The target was a DUF503 domain-containing protein from Desulfonatronospira.

Target sequence: MMVGTLYINIRLHGITSLKAKRKISSSLKQKLKNKFNLAVAEIGSENSLDHLEIAMVTLANDKLRVEEILNKALQMVEAMSTDDLQEVKIEVF

Starting binder sequence: VDWDDIRDEYEDYVEDKVRERMRGGDSLSSRAKVRAIAMIVLEAGRDFVERYEEENGEEISLDDEEFVDLLQDAFERAMRRLLRNQ

Modelled complex:
């Protein structure tokens, strides 16, 4: 059993209310959970209109499977966001 | 295996471990918090499985889909708890 984490910091543009940000965050989290076997949560910067920080966790039998899931999830985030991914970190342990 | 009973016990166990090990951890970066909580969830999961199997004589596979779901839910709950201070 291996655990992998994917941390992403997304710079947002044109977001003028926390309600609008939460709608974006909720939509992204739901799509990720529907597509992949992973846990996802918004972390830090919840009151920021300029950044969305999210973390994902998945568990699988081996490191390659964990990395496959997280890389596909990252590709989905990149495809869904026209904004800058300012930080991306995958860790497996 | 009664997954509803296991879920309640496991979530309480993880919450206690997170509270204990994250004491004074508010200064940690978001990445460091994510890593720490993920490790606590996994370690608590392994410890819980060992105790459950010893007490009940039933085996739980660490890659069982229901158990993996429990670990993932515990991670989300722990992360939401960290955000409550915002």
């Amino acid at each position: 059993m291996m655990v992998g984490t994917l941390y992403i910091n997304i710079r947002l543009h044109g977001i003028t209310s926390l309600k609008a940000k939460r709608k974006i965050s909720s939509s992204l989290k739901q799509k990720l959970k529907n597509k992949f076997n992973l846990a996802v949560a918004e972390i830090g910067s919840e009151n920021s209109l300029d950044h969305l920080e999210i973390a994902m966790v998945t568990l699988a039998n081996d490191k390659l499977r964990v990395e496959e899931i997280l890389n596909k999830a990252l590709q989905m985030v990149e495809a869904m966001s026209t904004d800058d991914l300012q930080e991306v970190k995958i860790e497996v342990f | 295996v009664d997954w509803d009973d296991i879920r309640d016990e496991y979530e309480d166990y993880v919450e206690d471990k997170v509270r204990e090990r994250m004491r004074g951890g508010d200064s940690l970066s978001s990445r460091a918090k994510v890593r720490a909580i993920a490790m606590i969830v996994l370690e608590a999961g392994r410890d819980f499985v060992e105790r459950y199997e010893e007490e009940n004589g039933e085996e739980i596979s660490l890659d069982d889909e229901e158990f993996v779901d429990l670990l993932q839910d515990a991670f989300e709950r722990a992360m939401r708890r960290l955000l409550r201070n915002q």

All structures and binding outcomes described here were predicted by computation, and none was measured.

## Variant 1: Asp69Asn

The first mutation was Asp69Asn, in helix 3 of the binder, where the aspartate only grazed the target's Asn37. The variant ranked about level with the starting design and was not kept. Asparagine made the same marginal contact, suggesting that the negative charge mattered little here.

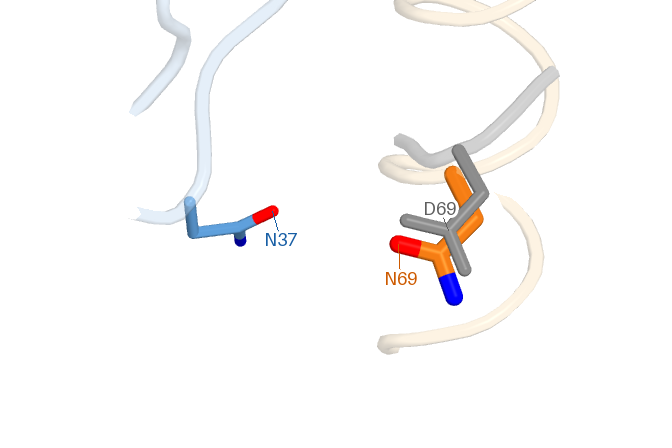
Asp69Asn near the target's Asn37, with the old side chain in gray, the new one in orange and the target in blue. The close-ups each come from a single predicted structure, whose polar contacts are dashed; only those that persist from model to model count as bonds in the text.

## Variant 2: Ala38Lys

In binder helix 2, Ala38Lys replaced a small side chain that rested against the target's Phe93. This design ranked far worse and was discarded. No reliable bound structure emerged, so the lysine's contacts could not be assigned. A long, charged side chain probably could not be accommodated where a methyl group had met an aromatic ring.

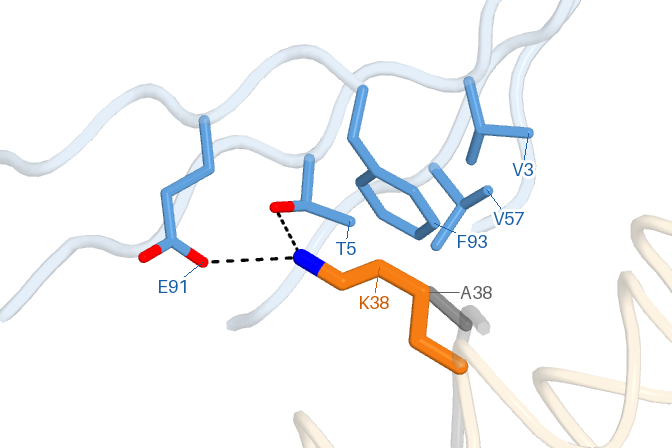
Ala38Lys with target residues Val3, Thr5, Val57, Glu91 and Phe93.

## Variant 3: Asp63Ser

Asp63Ser altered the binder loop preceding helix 3, where the aspartate lay against the target's Asn61 and hydrogen-bonded to it. The ranking hardly moved, and the starting design stood. Serine had no lasting contact with the target, while the binder's Val68 gained one with target Met1. The loop hydrogen bond appeared to be dispensable.

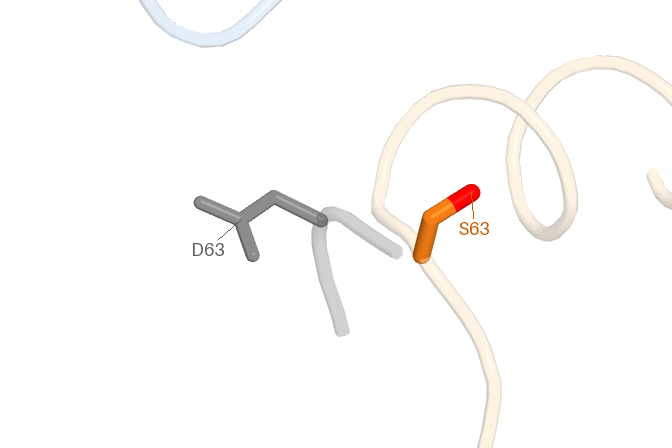
Asp63Ser, with the old binder superimposed on the new pose and no target residue near enough to show.

## Variant 4: Gln72Leu

Gln72Leu lay in binder helix 3. The glutamine had donated a hydrogen bond to the backbone of target Asn37 and packed against Leu38, Ala39 and Leu59. The variant ranked better and became the best design so far.

Leucine gave up the hydrogen bond but touched the same target residues. Since these were mostly nonpolar, a hydrocarbon side chain probably suited them better than an amide, which is costly to remove from water. Contacts also shifted elsewhere: the binder's Ser30 gained a hydrogen bond to the backbone of target Ile43, while binder Val34 lost touch with that residue.

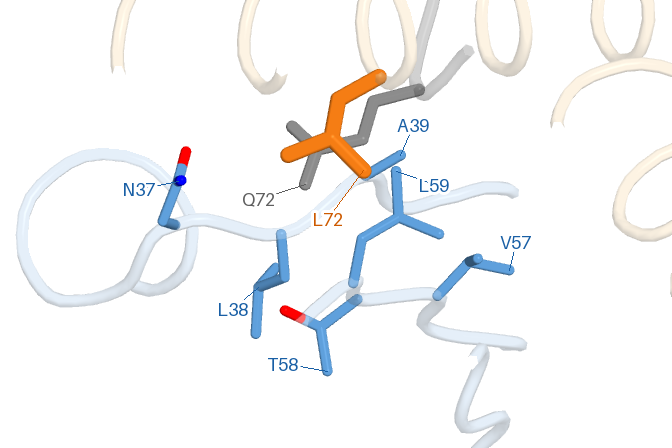
Gln72Leu among target residues Asn37, Leu38, Ala39 and Leu59.

## Variant 5: Arg84Leu

Near the binder's C-terminus, Arg84Leu replaced a loop residue that had no persistent contact with the target. It ranked much like the best design so far and was set aside. The leucine merely brushed target Glu46, and the binder's Ser30 and Arg46 lost their hydrogen bonds to the target backbone. The added hydrophobic group seemed to find little to cover.

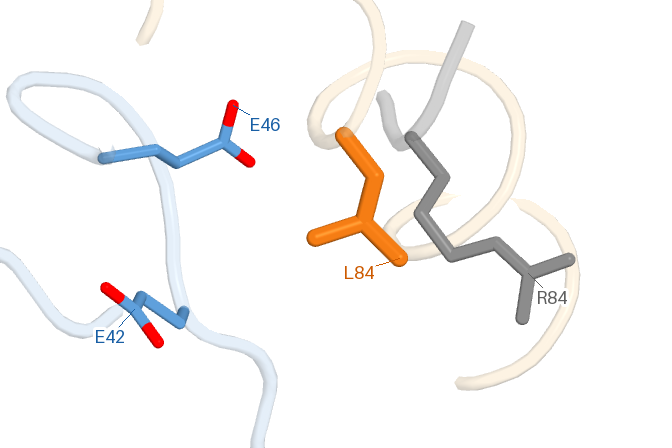
Arg84Leu beside the target's Glu42 and Glu46.

## Variant 6: Leu62Gln

Leu62Gln changed a binder loop residue that, in the best design so far, made only glancing contact with target Met1. There was no appreciable difference in rank, so leucine stayed. Glutamine lightly touched Met1 and Asn61, and binder Phe67 came against Met1. The position was probably too peripheral for its polarity to matter.

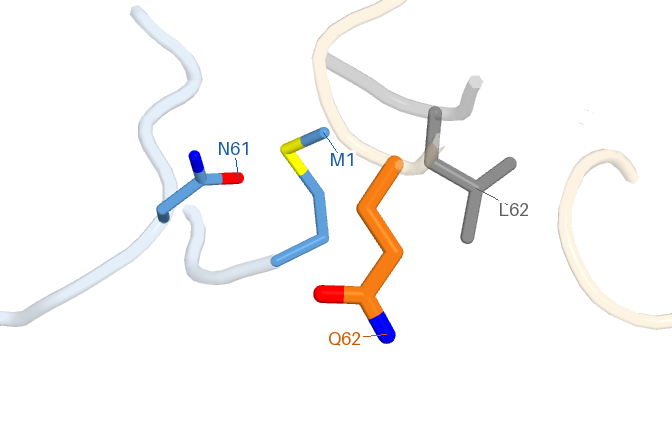
Leu62Gln near target residues Met1 and Asn61.

## Variant 7: Leu72Ile

Leu72Ile exchanged the helix 3 leucine, then touching target Asn37, Leu38, Ala39 and Leu59, for its isomer. The two designs ranked about equally, and leucine was retained. Isoleucine kept these contacts except that with Leu59, and binder Asp69 formed a hydrogen bond to Asn37. Nonpolar character seemed more important here than where the side chain branched.

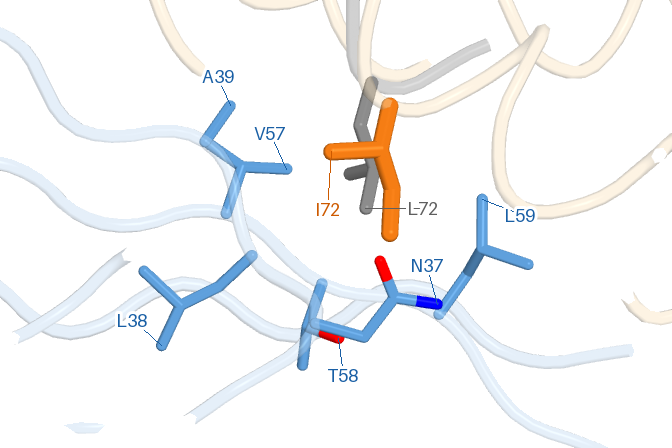
Leu72Ile with the target's Asn37, Leu38, Ala39 and Leu59.

## Variant 8: Arg35Tyr

Arg35Tyr placed an aromatic residue in binder helix 2, where the arginine had packed against target Phe93. The result ranked worse and was dropped. Tyrosine also touched Phe93, although binder Leu42 lost contact with target Met1. Arginine had formed a salt bridge with target Glu91 in the starting design, so losing a positive charge near that carboxylate may have been costly. That bridge was not seen in the design being mutated, however, leaving the explanation tentative.

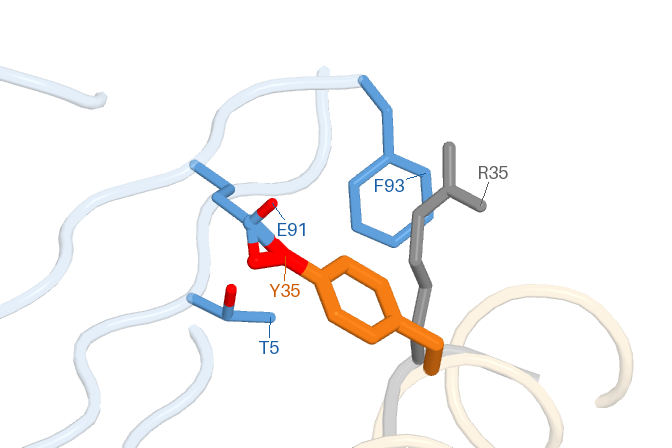
Arg35Tyr alongside target residues Thr5, Glu91 and Phe93.

## Variant 9: Met39Gly

Met39Gly removed another helix 2 side chain that lay against the target's Phe93. The ranking was essentially unchanged, and the mutation was not adopted. Glycine made no stable contact, and binder Ser30 lost its hydrogen bond to the backbone of target Ile43. Although glycine also tends to destabilize helices, no cost was apparent, which suggested that the methionine contributed little.

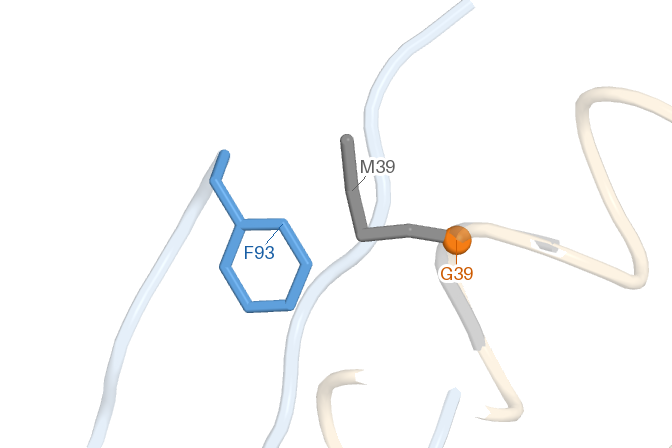
Met39Gly next to the target's Phe93.

## Variant 10: Arg31Ala

Arg31Ala shortened a residue early in binder helix 2. The arginine had packed on target Tyr7 and formed a salt bridge with Glu87, but it also sat close to the positively charged Lys89. This variant ranked better and took over as the best design so far.

Alanine fitted against both Tyr7 and Lys89. The neighboring binder residue, Ser30, left target Ile43 to lie against Tyr7 and hydrogen-bond with Glu53, and binder Val34 gained contact with target Thr5. Removing bulk and a repulsive charge probably let this end of the helix settle onto the target's strands, outweighing the lost salt bridge.

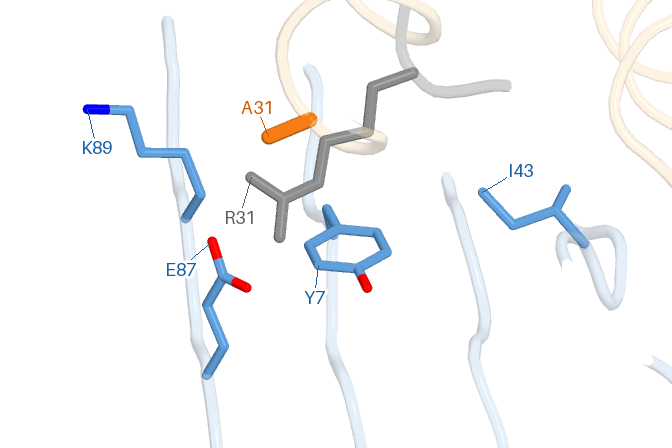
Arg31Ala with target residues Tyr7, Ile43, Glu87 and Lys89.

## Variant 11: Leu42Tyr

Farther along binder helix 2, Leu42Tyr enlarged a side chain that touched target Val3. It ranked better than the best design so far and was carried forward. Tyrosine preserved the Val3 contact and also reached Met1. The larger ring probably covered more of the nonpolar surface at the target's N-terminus, and no hydrogen bond from its hydroxyl to the target was seen.

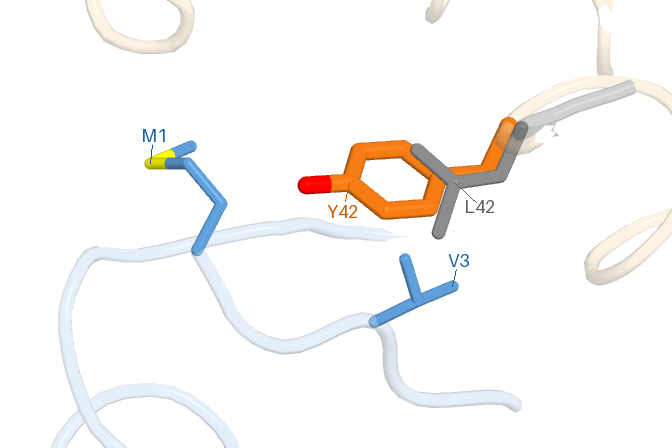
Leu42Tyr against the target's Met1 and Val3.

## Variant 12: Arg84Leu

Arg84Leu was tested again, now in a design where this binder loop arginine lay against target Glu46 and formed a salt bridge with it. The variant ranked neither better nor worse and was not kept. Leucine packed against Glu42, Ile43 and Glu46. Either this packing offset the lost charge pair or neither contributed much, the latter being consistent with the earlier test.

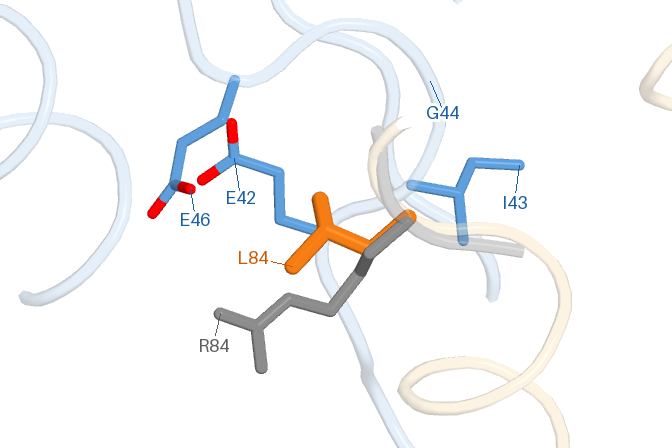
Arg84Leu near target residues Glu42, Ile43, Gly44 and Glu46.

## Variant 13: Leu72Ile

Leu72Ile was also repeated, with the binder's leucine now contacting target Asn37 and Leu38. Again the ranking held steady, and leucine remained. Isoleucine additionally reached Ala39 and Leu59, but the binder's Leu71 and Phe75 both lost contact with Leu59. Packing thus seemed to be redistributed along helix 3 without a net gain.

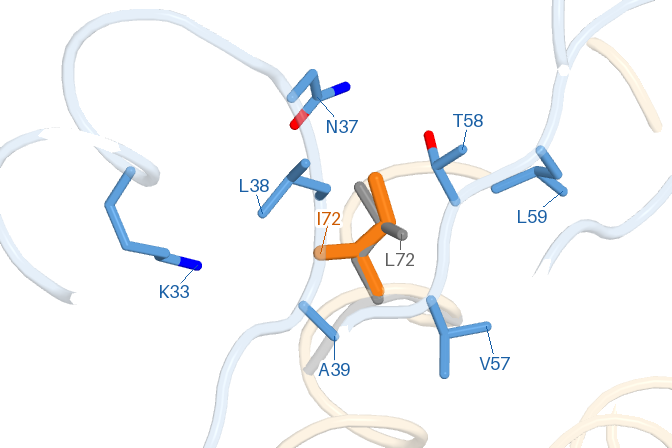
Leu72Ile amid the target's Asn37, Leu38, Ala39 and Leu59.

## Variant 14: Arg46Glu

Arg46Glu reversed a charge in binder helix 2. The arginine had initially hydrogen-bonded to the backbone of target Met1 but no longer made any consistent contact. The variant ranked about the same and was left behind. Glutamate did not engage the target either, which probably explained why the sign of the charge made so little difference.

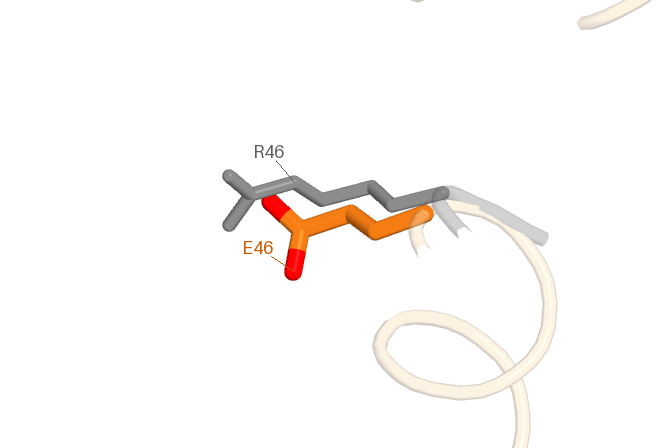
Arg46Glu, with no target residue close enough to be shown.

## Variant 15: Ala31Arg

Ala31Arg restored the original helix 2 residue in place of the alanine that packed against target Tyr7 and Lys89. The design ranked far worse, so alanine was kept.

Arginine touched both residues and recovered its salt bridge with Glu87. However, binder Ser30 lost its packing on Tyr7 and its hydrogen bond to Glu53, and binder Arg35 no longer packed against Glu91. Together with the opposite mutation, this suggested that a large, positive side chain here disturbed its neighbors' contacts at a cost the salt bridge could not repay.

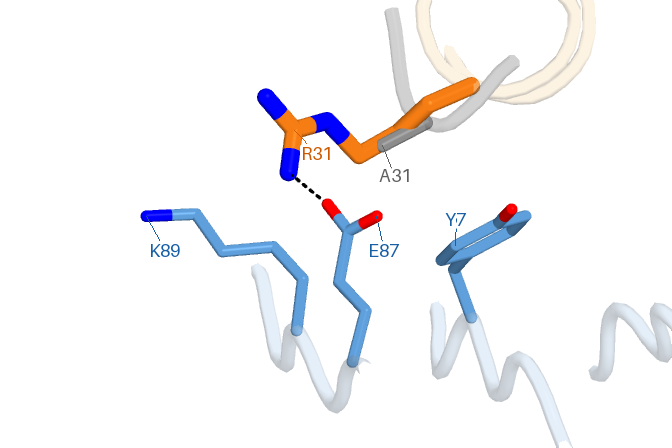
Ala31Arg beside target residues Tyr7, Glu87 and Lys89.

## Variant 16: Asp47Glu

Asp47Glu lengthened an acidic side chain in binder helix 2 that had no regular contact with the target. Its rank was comparable to that of the best design so far, which was retained. Glutamate likewise stayed clear of the target, so the extra methylene presumably had nothing to act on.

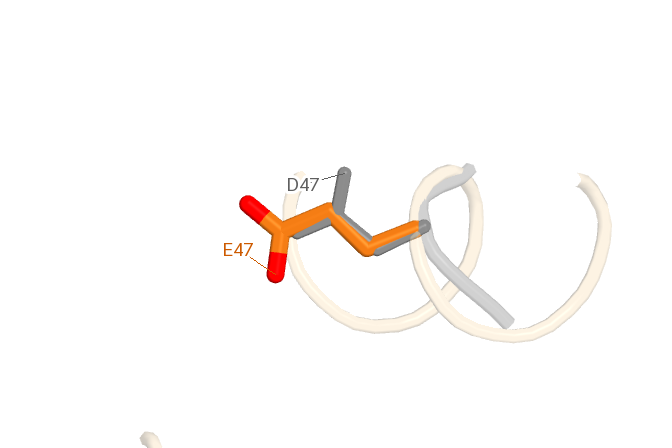
Asp47Glu, with no target residue within drawing distance.

## Variant 17: Glu9Gly

Glu9Gly fell in binder helix 1, at a glutamate with no sustained target contact. The mutation made no real difference to the ranking and was not taken forward. Glycine also lay off the interface, and any weakening of the helix did not register in the predicted binding.

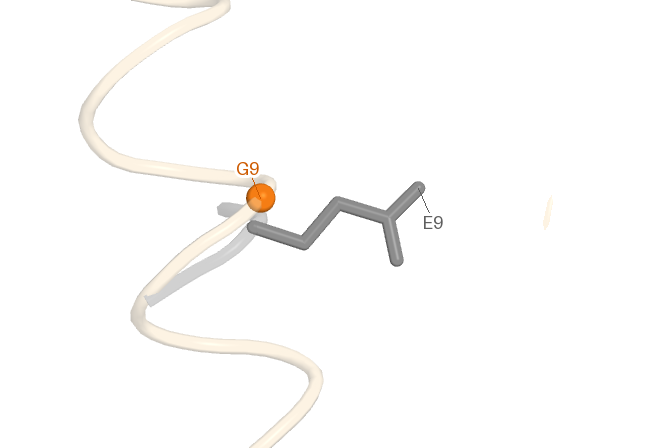
Glu9Gly, with no target residue nearby to display.

## Variant 18: Glu76Asp

Glu76Asp shortened a side chain in binder helix 3 that formed a salt bridge with target Lys33 and packed against Ala39 and Val40. This variant ranked far worse and was rejected.

Aspartate kept the salt bridge and the Ala39 contact, and it hydrogen-bonded to the Val40 backbone, so its own contacts did not readily explain the drop. Elsewhere, binder residues Ala31, Ala38 and Phe75 lost their packing on target Lys89, Val57 and Leu59, respectively, although other contacts formed along helix 3. Reaching Lys33 with a shorter side chain may have shifted the binder, and aspartate is also less favorable in helices than glutamate.

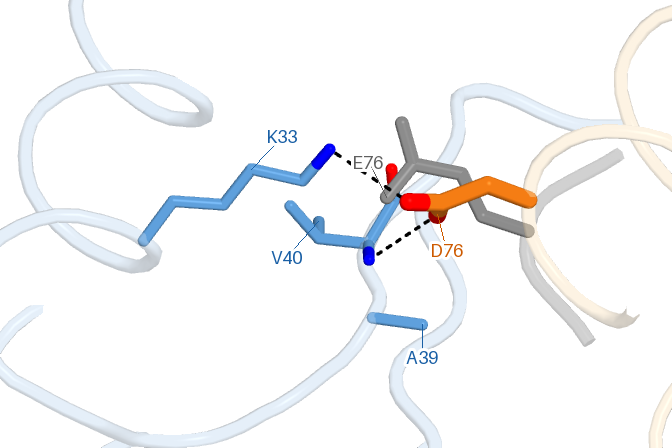
Glu76Asp with the target's Lys33, Ala39 and Val40.

## The final design and the target's preferences

The best design overall was variant 11, carrying Arg31Ala/Leu42Tyr/Gln72Leu. It ranked far better than the starting design, and its interface was predicted with confidence.

Final binder sequence: VDWDDIRDEYEDYVEDKVRERMRGGDSLSSAAKVRAIAMIVYEAGRDFVERYEEENGEEISLDDEEFVDLLLDAFERAMRRLLRNQ

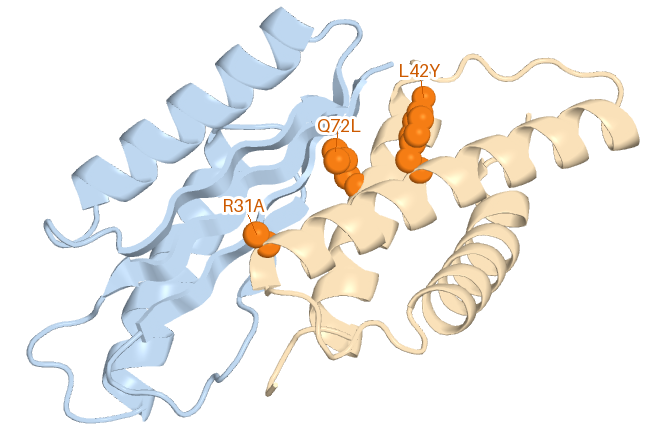
The final complex, with the target in pale blue, the binder in pale orange and the side chains that differ from the start as orange spheres.

The predictions favored a binder that laid helices 2 and 3 closely over the largely nonpolar face of the target's strands. On helix 2, they favored small residues at position 31, against target Tyr7 and Lys89, and at position 38, against Val57 and Phe93. A large aromatic residue suited position 42, over Met1 and Val3, and arginine was preferred to tyrosine at position 35, where it paired with Glu91 in the final model.

On helix 3, the preferences were for leucine or isoleucine at position 72, beside target Asn37 and Leu38, and for glutamate at position 76, opposite Lys33. The binder's Ser30, Val34, Val68, Leu71, Phe75, Met79, Leu83 and Asn85 also supported the modelled interface, but they were never mutated and their requirements remained unknown. Binder positions 9, 39, 46, 47, 62, 63, 69 and 84 tolerated the substitutions tried.

The predictions argued most strongly against long, positively charged side chains at binder positions 31 and 38 and against shortening Glu76 to aspartate. A salt bridge or hydrogen bond was not enough to justify a residue when a nonpolar alternative appeared to fit the surface better.